# Reworking an antibody against a thioredoxin-like ferredoxin

Near the C-terminus of a thioredoxin-like [2Fe-2S] ferredoxin from the Bacteroidota/Chlorobiota group, a glutamate sits just beyond a helix. The starting design, an antibody Fv, met it with both its heavy chain (HC) and its light chain (LC).

Target sequence: MSKKYELPSQVVCMCMGSKCRKYNKDYYKDLKDALKKSHLHHQVEILKTDCTGRCKFAPVVCFQPQNRWLIDFSEKEWQKNIQDLFEIKL

Starting design: VH: QVQLVQSGSELKKPGASVKVSCKASGYTFTSFSLNWVRQAPGQGLEWMGWIYTEDGEPTYAQGFTGRFVFSLDTSVSTAYLQISSLKAEDTAVYYCARLGPPDPGTGSSVLELAVWGQGTTVTVSS VL: DIQMTQSPSTLSASVGDRVTITCRASQSIATFLAWYQQKPGKAPKLLIYKASSLLSGVPSRFSGSGSGTEFTLTISSLQPDDFATYYCQQRYNLPRTFGQGTKLEIK

Computed backbone of the complex, before any changes:
């Protein structure tokens, strides 16, 4: 793999379907700001997605490459996962 | 210049306590967590956990949830590791460490421990 | 916990040699691997992060490669300053775990 082709090493997929967006809109803003403050915004890509078909379980996010899915999660669970993965506070 | 400076070596008897300090300088102390890493004599490195410097919330690796306590004094930009009821097996070098500053080549934070204290040797013997 | 296994445990080499140290993870860790150098009585020094990214200020004779479960650290032309113990370390999942180390000795 060539060093000249730089991709993010981490991806956070955030569902922005109508039910998920109620929560994920603010979580997205918080994460984006925290990544920038910590200079991680080039290494961690946030991908906003359309409805994933999991609206019953809103809100929905996933972390890649770990393939860690969060569904029907609290703000506390969200914060803990971000802290564990990136060593940052929201 | 970013630095972590640790307290000096300690010689203790079993059952005593020790408090290792790690004083940070050259950066905003509350912007980075501080990690603790142990190295027993002739052994490899073992991650003990970290403390979030903004609110003092510790996270301990399994095996370090009992006698080991992380704490802070943000007024002097200092983190502490306290070990109570010392055992001979606690003999080790204890390091504090944090994530690296942005790599000049990429502008990204280095999500690895690039800044280390010099280590504090704790020796526990009868 | 993700187990990190280094080989060899000890490597004897001469100045000018090309040396390779291998690190194997017990599961895929993608490219979340770092290499550290440690000299006796000193703290570890980060050399390589993201498997192959050379930290600024580290000599260009050091390089890293690999992804998934197999990784290598290579020193293209060994210098006297390079005799040390080398550790790999993963940060894919907590806890951070280190390999057992590879001691690089003068022949």
């Amino acid at each position: 793999m060539s060093k000249k082709y730089e991709l993010p090493s981490q991806v956070v997929c955030m569902c922005m379907g109508s039910k998920c967006r109620k929560y994920n809109k603010d979580y997205y803003k918080d994460l984006k700001d925290a990544l920038k403050k910590s200079h991680l915004h080039h290494q961690v890509e946030i991908l906003k997605t359309d409805c994933t078909g999991r609206c019953k379980f809103a809100p929905v996010v996933c972390f890649q490459p770990q393939n860690r899915w969060l569904i029907d999660f609290s703000e506390k669970e969200w914060q803990k996962n971000i802290q564990d993965l990136f060593e940052i506070k929201l | 210049q970013v630095q972590l400076v640790q307290s000096g070596s300690e010689l203790k008897k079993p059952g005593a306590s020790v408090k290792v300090s790690c004083k940070a300088s050259g950066y905003t102390f509350t912007s980075f967590s501080l990690n603790w890493v142990r190295q027993a004599p002739g052994q490899g490195l073992e991650w003990m956990g970290w403390i979030y410097t903004e609110d003092g919330e510790p996270t301990y690796a399994q095996g370090f949830t009992g006698r080991f306590v992380f704490s802070l004094d943000t007024s002097v930009s200092t983190a502490y590791l306290q070990i109570s009821s010392l055992k001979a097996e606690d003999t080790a070098v204890y390091y504090c460490a944090r994530l690296g500053p942005p790599d000049p080549g990429t502008g990204s934070s280095v999500l690895e421990l690039a800044v280390w204290g010099q280590g504090t040797t704790v020796t526990v013997s009868s | 916990d993700i187990q990190m296994t280094q080989s060899p445990s000890t490597l004897s080499a001469s100045v000018g040699d090309r040396v390779t140290i291998t690190c194997r993870a017990s599961q895929s860790i993608a490219t979340f691997l770092a290499w550290y150098q440690q000299k006796p009585g000193k703290a570890p020094k980060l050399l390589i992060y993201k498997a192959s990214s050379l930290l600024s200020g580290v000599p260009s004779r050091f390089s890293g490669s690999g992804s998934g479960t197999e990784f290598t650290l290579t020193i293209s032309s060994l210098q006297p300053d390079d005799f040390a113990t080398y550790y790999c370390q993963q940060r894919y999942n907590l806890p951070r775990t280190f390999g057992q180390g590879t001691k690089l000795e003068i022949k």

All structures and outcomes here are model predictions, untested by experiment. Numbering runs sequentially along each chain, and antibody residues carry an HC or LC label. Each trial modified the incumbent, the best design so far.

## Trial 1: LC R96I

LC Arg96, in CDR-L3, formed a salt bridge with that glutamate, the target's Glu87. After R96I, the binder showed a large predicted loss in affinity relative to the starting design, which remained the incumbent. The variant could not be placed reliably, perhaps because isoleucine offered the carboxylate neither charge nor hydrogen bonds.

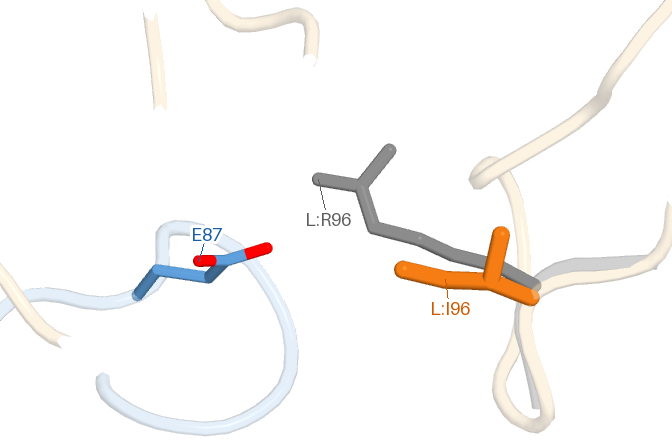
LC R96I overlaid on the earlier pose beside target Glu87, with the old side chain gray, the new one orange and the target blue. The close-ups each come from a single predicted structure, whose polar contacts are dashed; only those that persist from model to model count as bonds in the text.

## Trial 2: LC L94H

LC Leu94, also in CDR-L3, rested against the target's helical Asp84. According to the prediction, the L94H variant bound far worse than the incumbent, and it was dropped. No dependable binding mode emerged; a rigid, polar ring may have fitted poorly where leucine had lain.

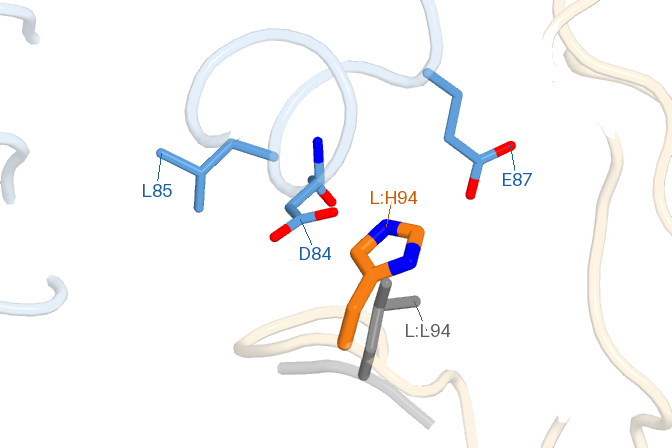
LC L94H with target Asp84, Leu85 and Glu87.

## Trial 3: LC L94R

The same leucine beside target Asp84 became arginine. Next to the incumbent, the L94R variant was predicted to bind far worse, so leucine stayed. Its position on the target was uncertain. Although arginine can pair with aspartate, the two trials suggested that nonpolar shape mattered more here.

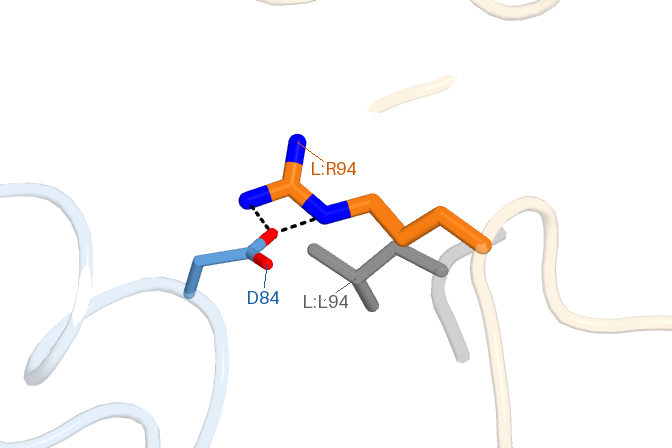
LC L94R with target Asp84.

## Trial 4: LC Y92F

LC Tyr92, in CDR-L3, hydrogen-bonded to the backbone of target Pro65 and leaned on Gln66. After Y92F, the binder showed a predicted gain in affinity and became the incumbent. The phenylalanine lay against both target residues. Ring contact with this loop was apparently worth more than the hydroxyl, which must shed water to bind.

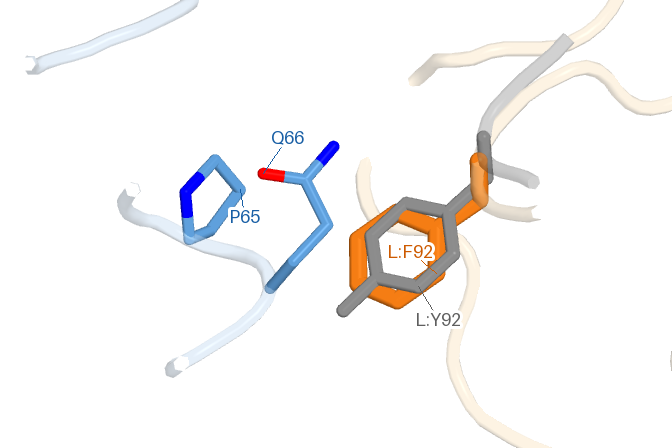
LC Y92F with target Pro65 and Gln66.

## Trial 5: HC T59D

HC Thr59, in CDR-H2, hydrogen-bonded to target Lys80. According to the prediction, the T59D variant bound far worse than the incumbent, and it was discarded. There was no trustworthy structure to interpret, but repulsion from the target's nearby Asp84 may have outweighed any attraction to the lysine.

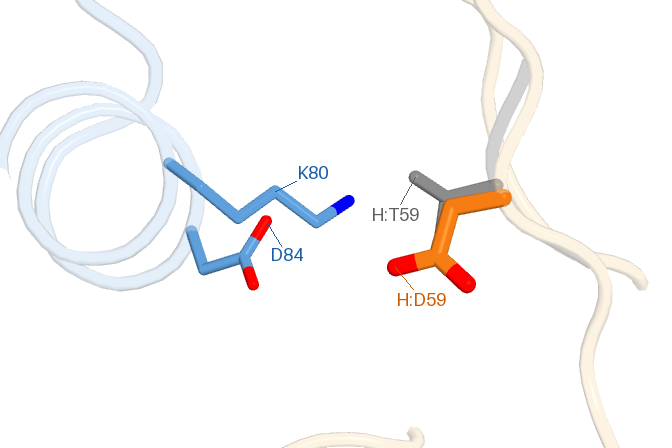
HC T59D overlaid on the earlier pose, with target Lys80 and Asp84.

## Trial 6: LC F32Q

LC Phe32, in CDR-L1, covered target Gln10 and Pro65. Next to the incumbent, the F32Q variant was expected to bind about equally well, and it was not adopted.

Glutamine still touched Pro65 and hydrogen-bonded to the backbone of target Ser9. Elsewhere, bonds to target Glu6 and Leu7 appeared, while those to Lys80 and Gln43 vanished, as did a salt bridge from LC Arg91 to Glu87. The gains and losses plausibly cancelled.

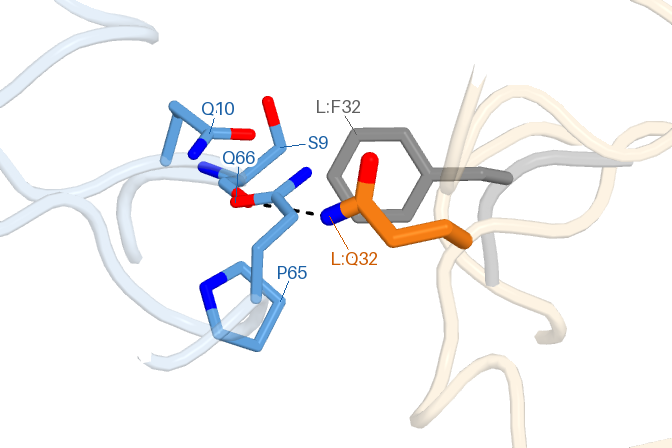
LC F32Q with target Ser9, Gln10, Pro65 and Gln66.

## Trial 7: HC N35D and LC A30F

HC Asn35, in CDR-H1, hydrogen-bonded to target Glu87, while LC Ala30, in CDR-L1, touched target Pro65. After N35D and A30F, predicted affinity fell far below the incumbent's, and neither was kept. The complex was too uncertain to read. Aspartate could have repelled Glu87, or phenylalanine could have crowded Pro65; the trial did not separate them.

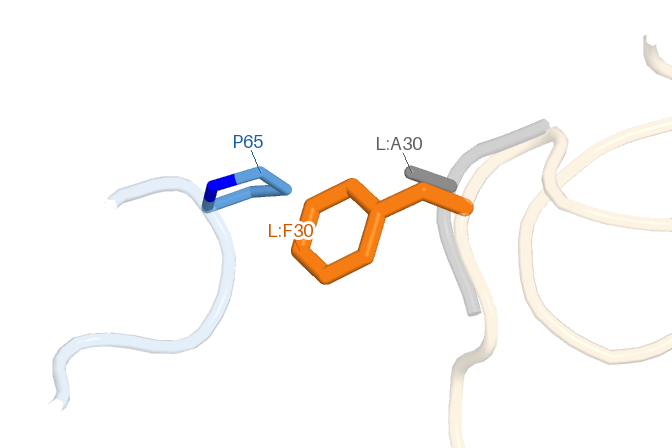
LC A30F with target Pro65.

## Trial 8: HC V110P and LC F32L

HC Val110, in CDR-H3, had no lasting contact, while LC Phe32 still covered target Gln10 and Pro65. According to the prediction, the variant with V110P and F32L bound better, and it became the incumbent.

Leucine kept both contacts and added target Ser9, while proline grazed Leu40. Nearby, HC Ser108 engaged target His42 and Gln43 as HC Ser109 released Leu40 and Gln43. Proline may have reshaped the loop, or leucine may have fitted more neatly, but neither could be credited alone.

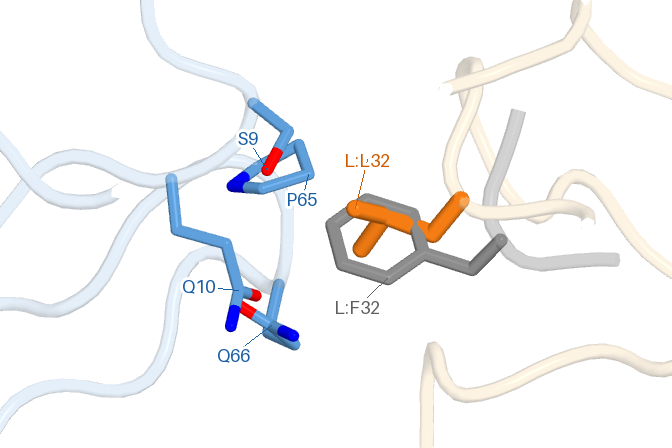
LC F32L with target Ser9, Gln10, Pro65 and Gln66.

## Trial 9: HC G107N and LC L94E

HC Gly107, in CDR-H3, brushed target His39, and LC Leu94 lay against target Asp84. Next to the incumbent, the variant with G107N and L94E was predicted to bind far worse, and it was dropped. It found no convincing placement. A third polar replacement for that leucine, now an acid facing an acid, was the likelier cause, though losing glycine's flexibility could have contributed.

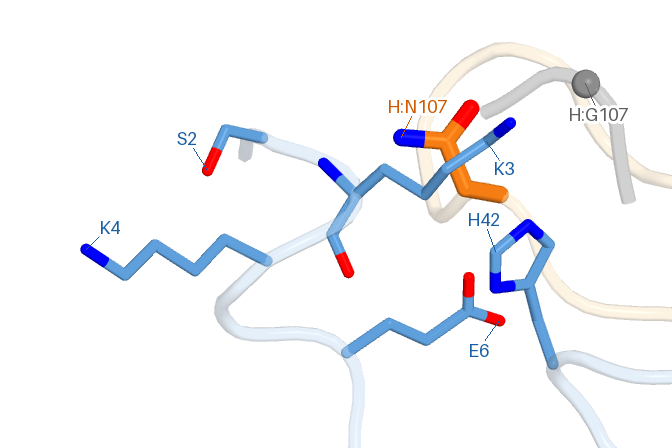
HC G107N overlaid on the earlier pose, with target Ser2, Lys3, Lys4, Glu6 and His42.

## Trial 10: HC Y52F and HC E54Q

In CDR-H2, HC Tyr52 lay against target Gln83, Ile88 and Lys89 and hydrogen-bonded to the lysine's backbone. HC Glu54 only just reached that lysine. After Y52F and E54Q, the binder showed a computed gain in affinity, and both were carried forward.

Phenylalanine gave up the hydrogen bond but extended the packing to target Glu87, and glutamine settled against Lys89. With HC Asp55 and HC Glu57 already near the lysine, another acid may have been surplus, although neither substitution was tested alone.

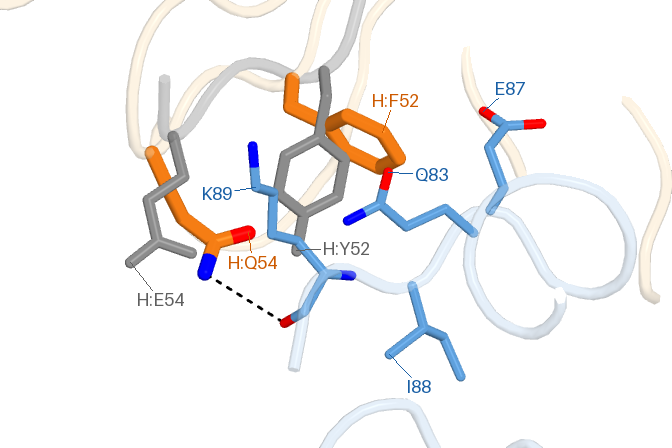
HC Y52F and HC E54Q with target Gln83, Glu87, Ile88 and Lys89.

## Trial 11: HC L111G

HC Leu111, in CDR-H3, made hydrophobic contact with target Leu40 and Phe86. According to the prediction, the L111G variant bound better than the incumbent and so replaced it.

Glycine merely skimmed Leu40. LC Arg96 gained a hydrogen bond to the backbone of target Leu85, while HC Ser108 lost its bond to Gln43. These contacts did not fully explain the gain; removing bulk may have let the antibody seat differently.

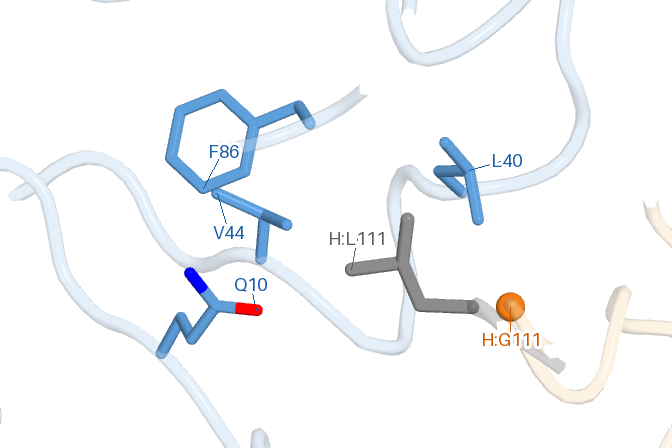
HC L111G with target Gln10, Leu40, Val44 and Phe86.

## Trial 12: HC F32A

HC Phe32, in CDR-H1, rested on target Ser38. Next to the incumbent, the F32A variant was predicted to bind about equally well, so phenylalanine stayed. Alanine made no consistent contact, suggesting that the ring had contributed little against this small polar residue.

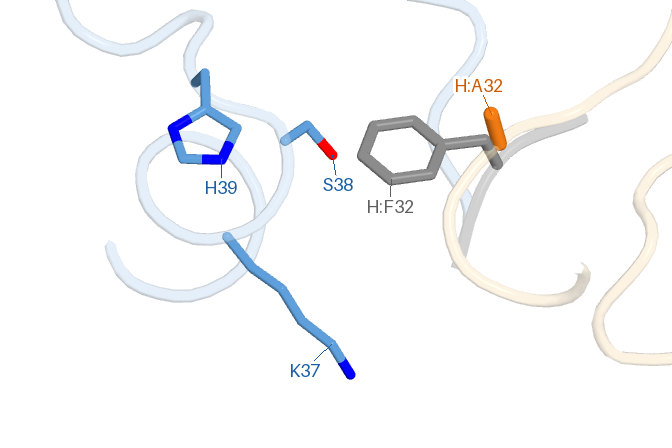
HC F32A with target Lys37, Ser38 and His39.

## Trial 13: LC L32A

LC Leu32 now sat against target Gln10 and Pro65. After L32A, the binder showed a modelled loss in affinity, and the incumbent stood. Alanine lost both contacts, although LC Arg91 gained a salt bridge to target Glu87. Phenylalanine, glutamine and leucine had all reached Pro65, so alanine was probably too short.

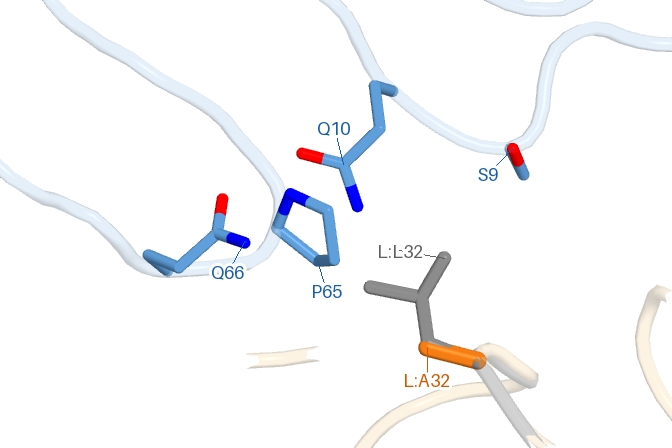
LC L32A with target Ser9, Gln10, Pro65 and Gln66.

## Trial 14: HC N35L

HC Asn35 still hydrogen-bonded to target Glu87. According to the prediction, the N35L variant bound worse than the incumbent, and it was set aside.

Leucine scarcely met Glu87, HC Ser33 shifted its bond from that residue's side chain to its backbone, and HC Trp50 lost touch with target Asp84. The position seemed to need a hydrogen-bond donor, which neither leucine nor the earlier aspartate supplied.

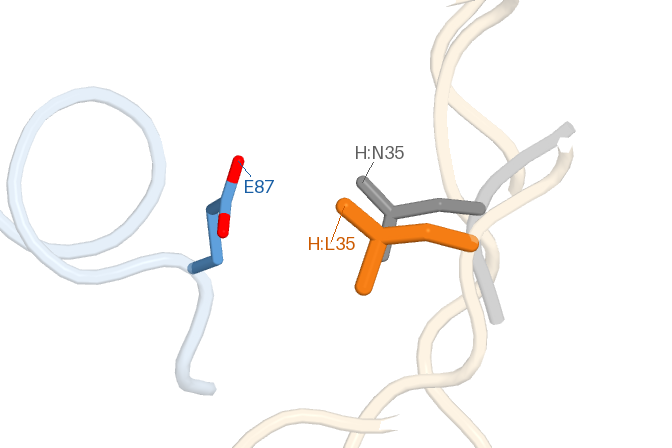
HC N35L with target Glu87.

## Trial 15: HC P102S and HC T106K

In CDR-H3, HC Pro102 leaned on target His39, and HC Thr106 brushed target Lys3 and Glu6. Next to the incumbent, the variant with P102S and T106K had about the same predicted affinity, and neither was kept. Neither new residue held a contact, but HC Pro101 took over at His39 and HC Ser109 met target Leu40, which may have compensated.

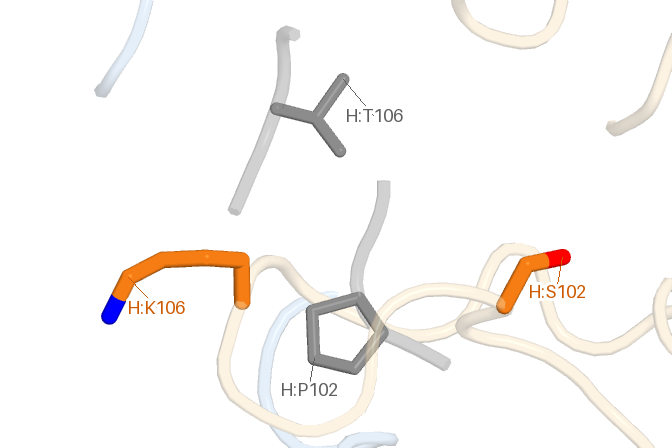
HC P102S and HC T106K, with the old binder overlaid on the new pose and no target residue near enough to draw.

## The resulting design

The best design came from trial 11 and was predicted to bind far better than the start. It carried HC Y52F, E54Q, V110P and L111G, with LC F32L and Y92F.

Final design: VH: QVQLVQSGSELKKPGASVKVSCKASGYTFTSFSLNWVRQAPGQGLEWMGWIFTQDGEPTYAQGFTGRFVFSLDTSVSTAYLQISSLKAEDTAVYYCARLGPPDPGTGSSPGELAVWGQGTTVTVSS VL: DIQMTQSPSTLSASVGDRVTITCRASQSIATLLAWYQQKPGKAPKLLIYKASSLLSGVPSRFSGSGSGTEFTLTISSLQPDDFATYYCQQRFNLPRTFGQGTKLEIK

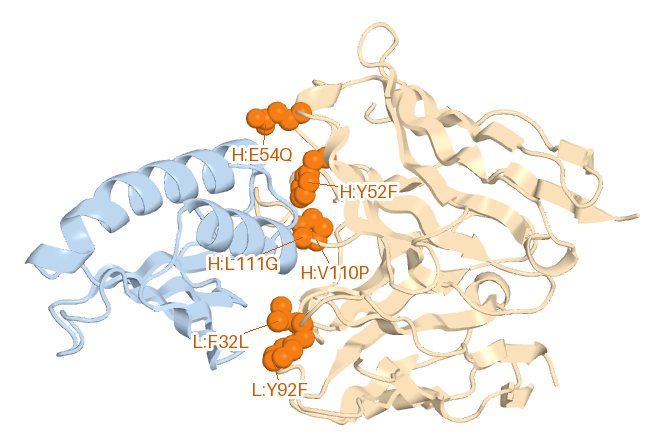
The final complex, with the target pale blue, the binder pale orange and the substituted side chains as orange spheres.

## What this target wants

The predictions favored surrounding target Glu87 with hydrogen-bond donors, HC Ser33 and HC Asn35, and packing from HC Trp50 and HC Leu99. On the adjacent helix, they favored nonpolar LC Leu94 against Asp84, together with LC Arg96, which ended up bonding to the backbone of target Asp84 and Leu85.

Target Lys89 was served by salt bridges from HC Asp55 and HC Glu57, alongside neutral HC Phe52 and HC Gln54. The target's Pro65 loop suited a plain aromatic ring at LC 92 and a side chain with leucine's reach at LC 32. Near target His39 and Leu40, CDR-H3 shape appeared to matter more than bulk, with glycine preferred to leucine at HC 111.

The predictions argued against polar or charged residues at LC 94, aspartate at HC 59, isoleucine at LC 96, alanine at LC 32 and loss of the donor at HC 35.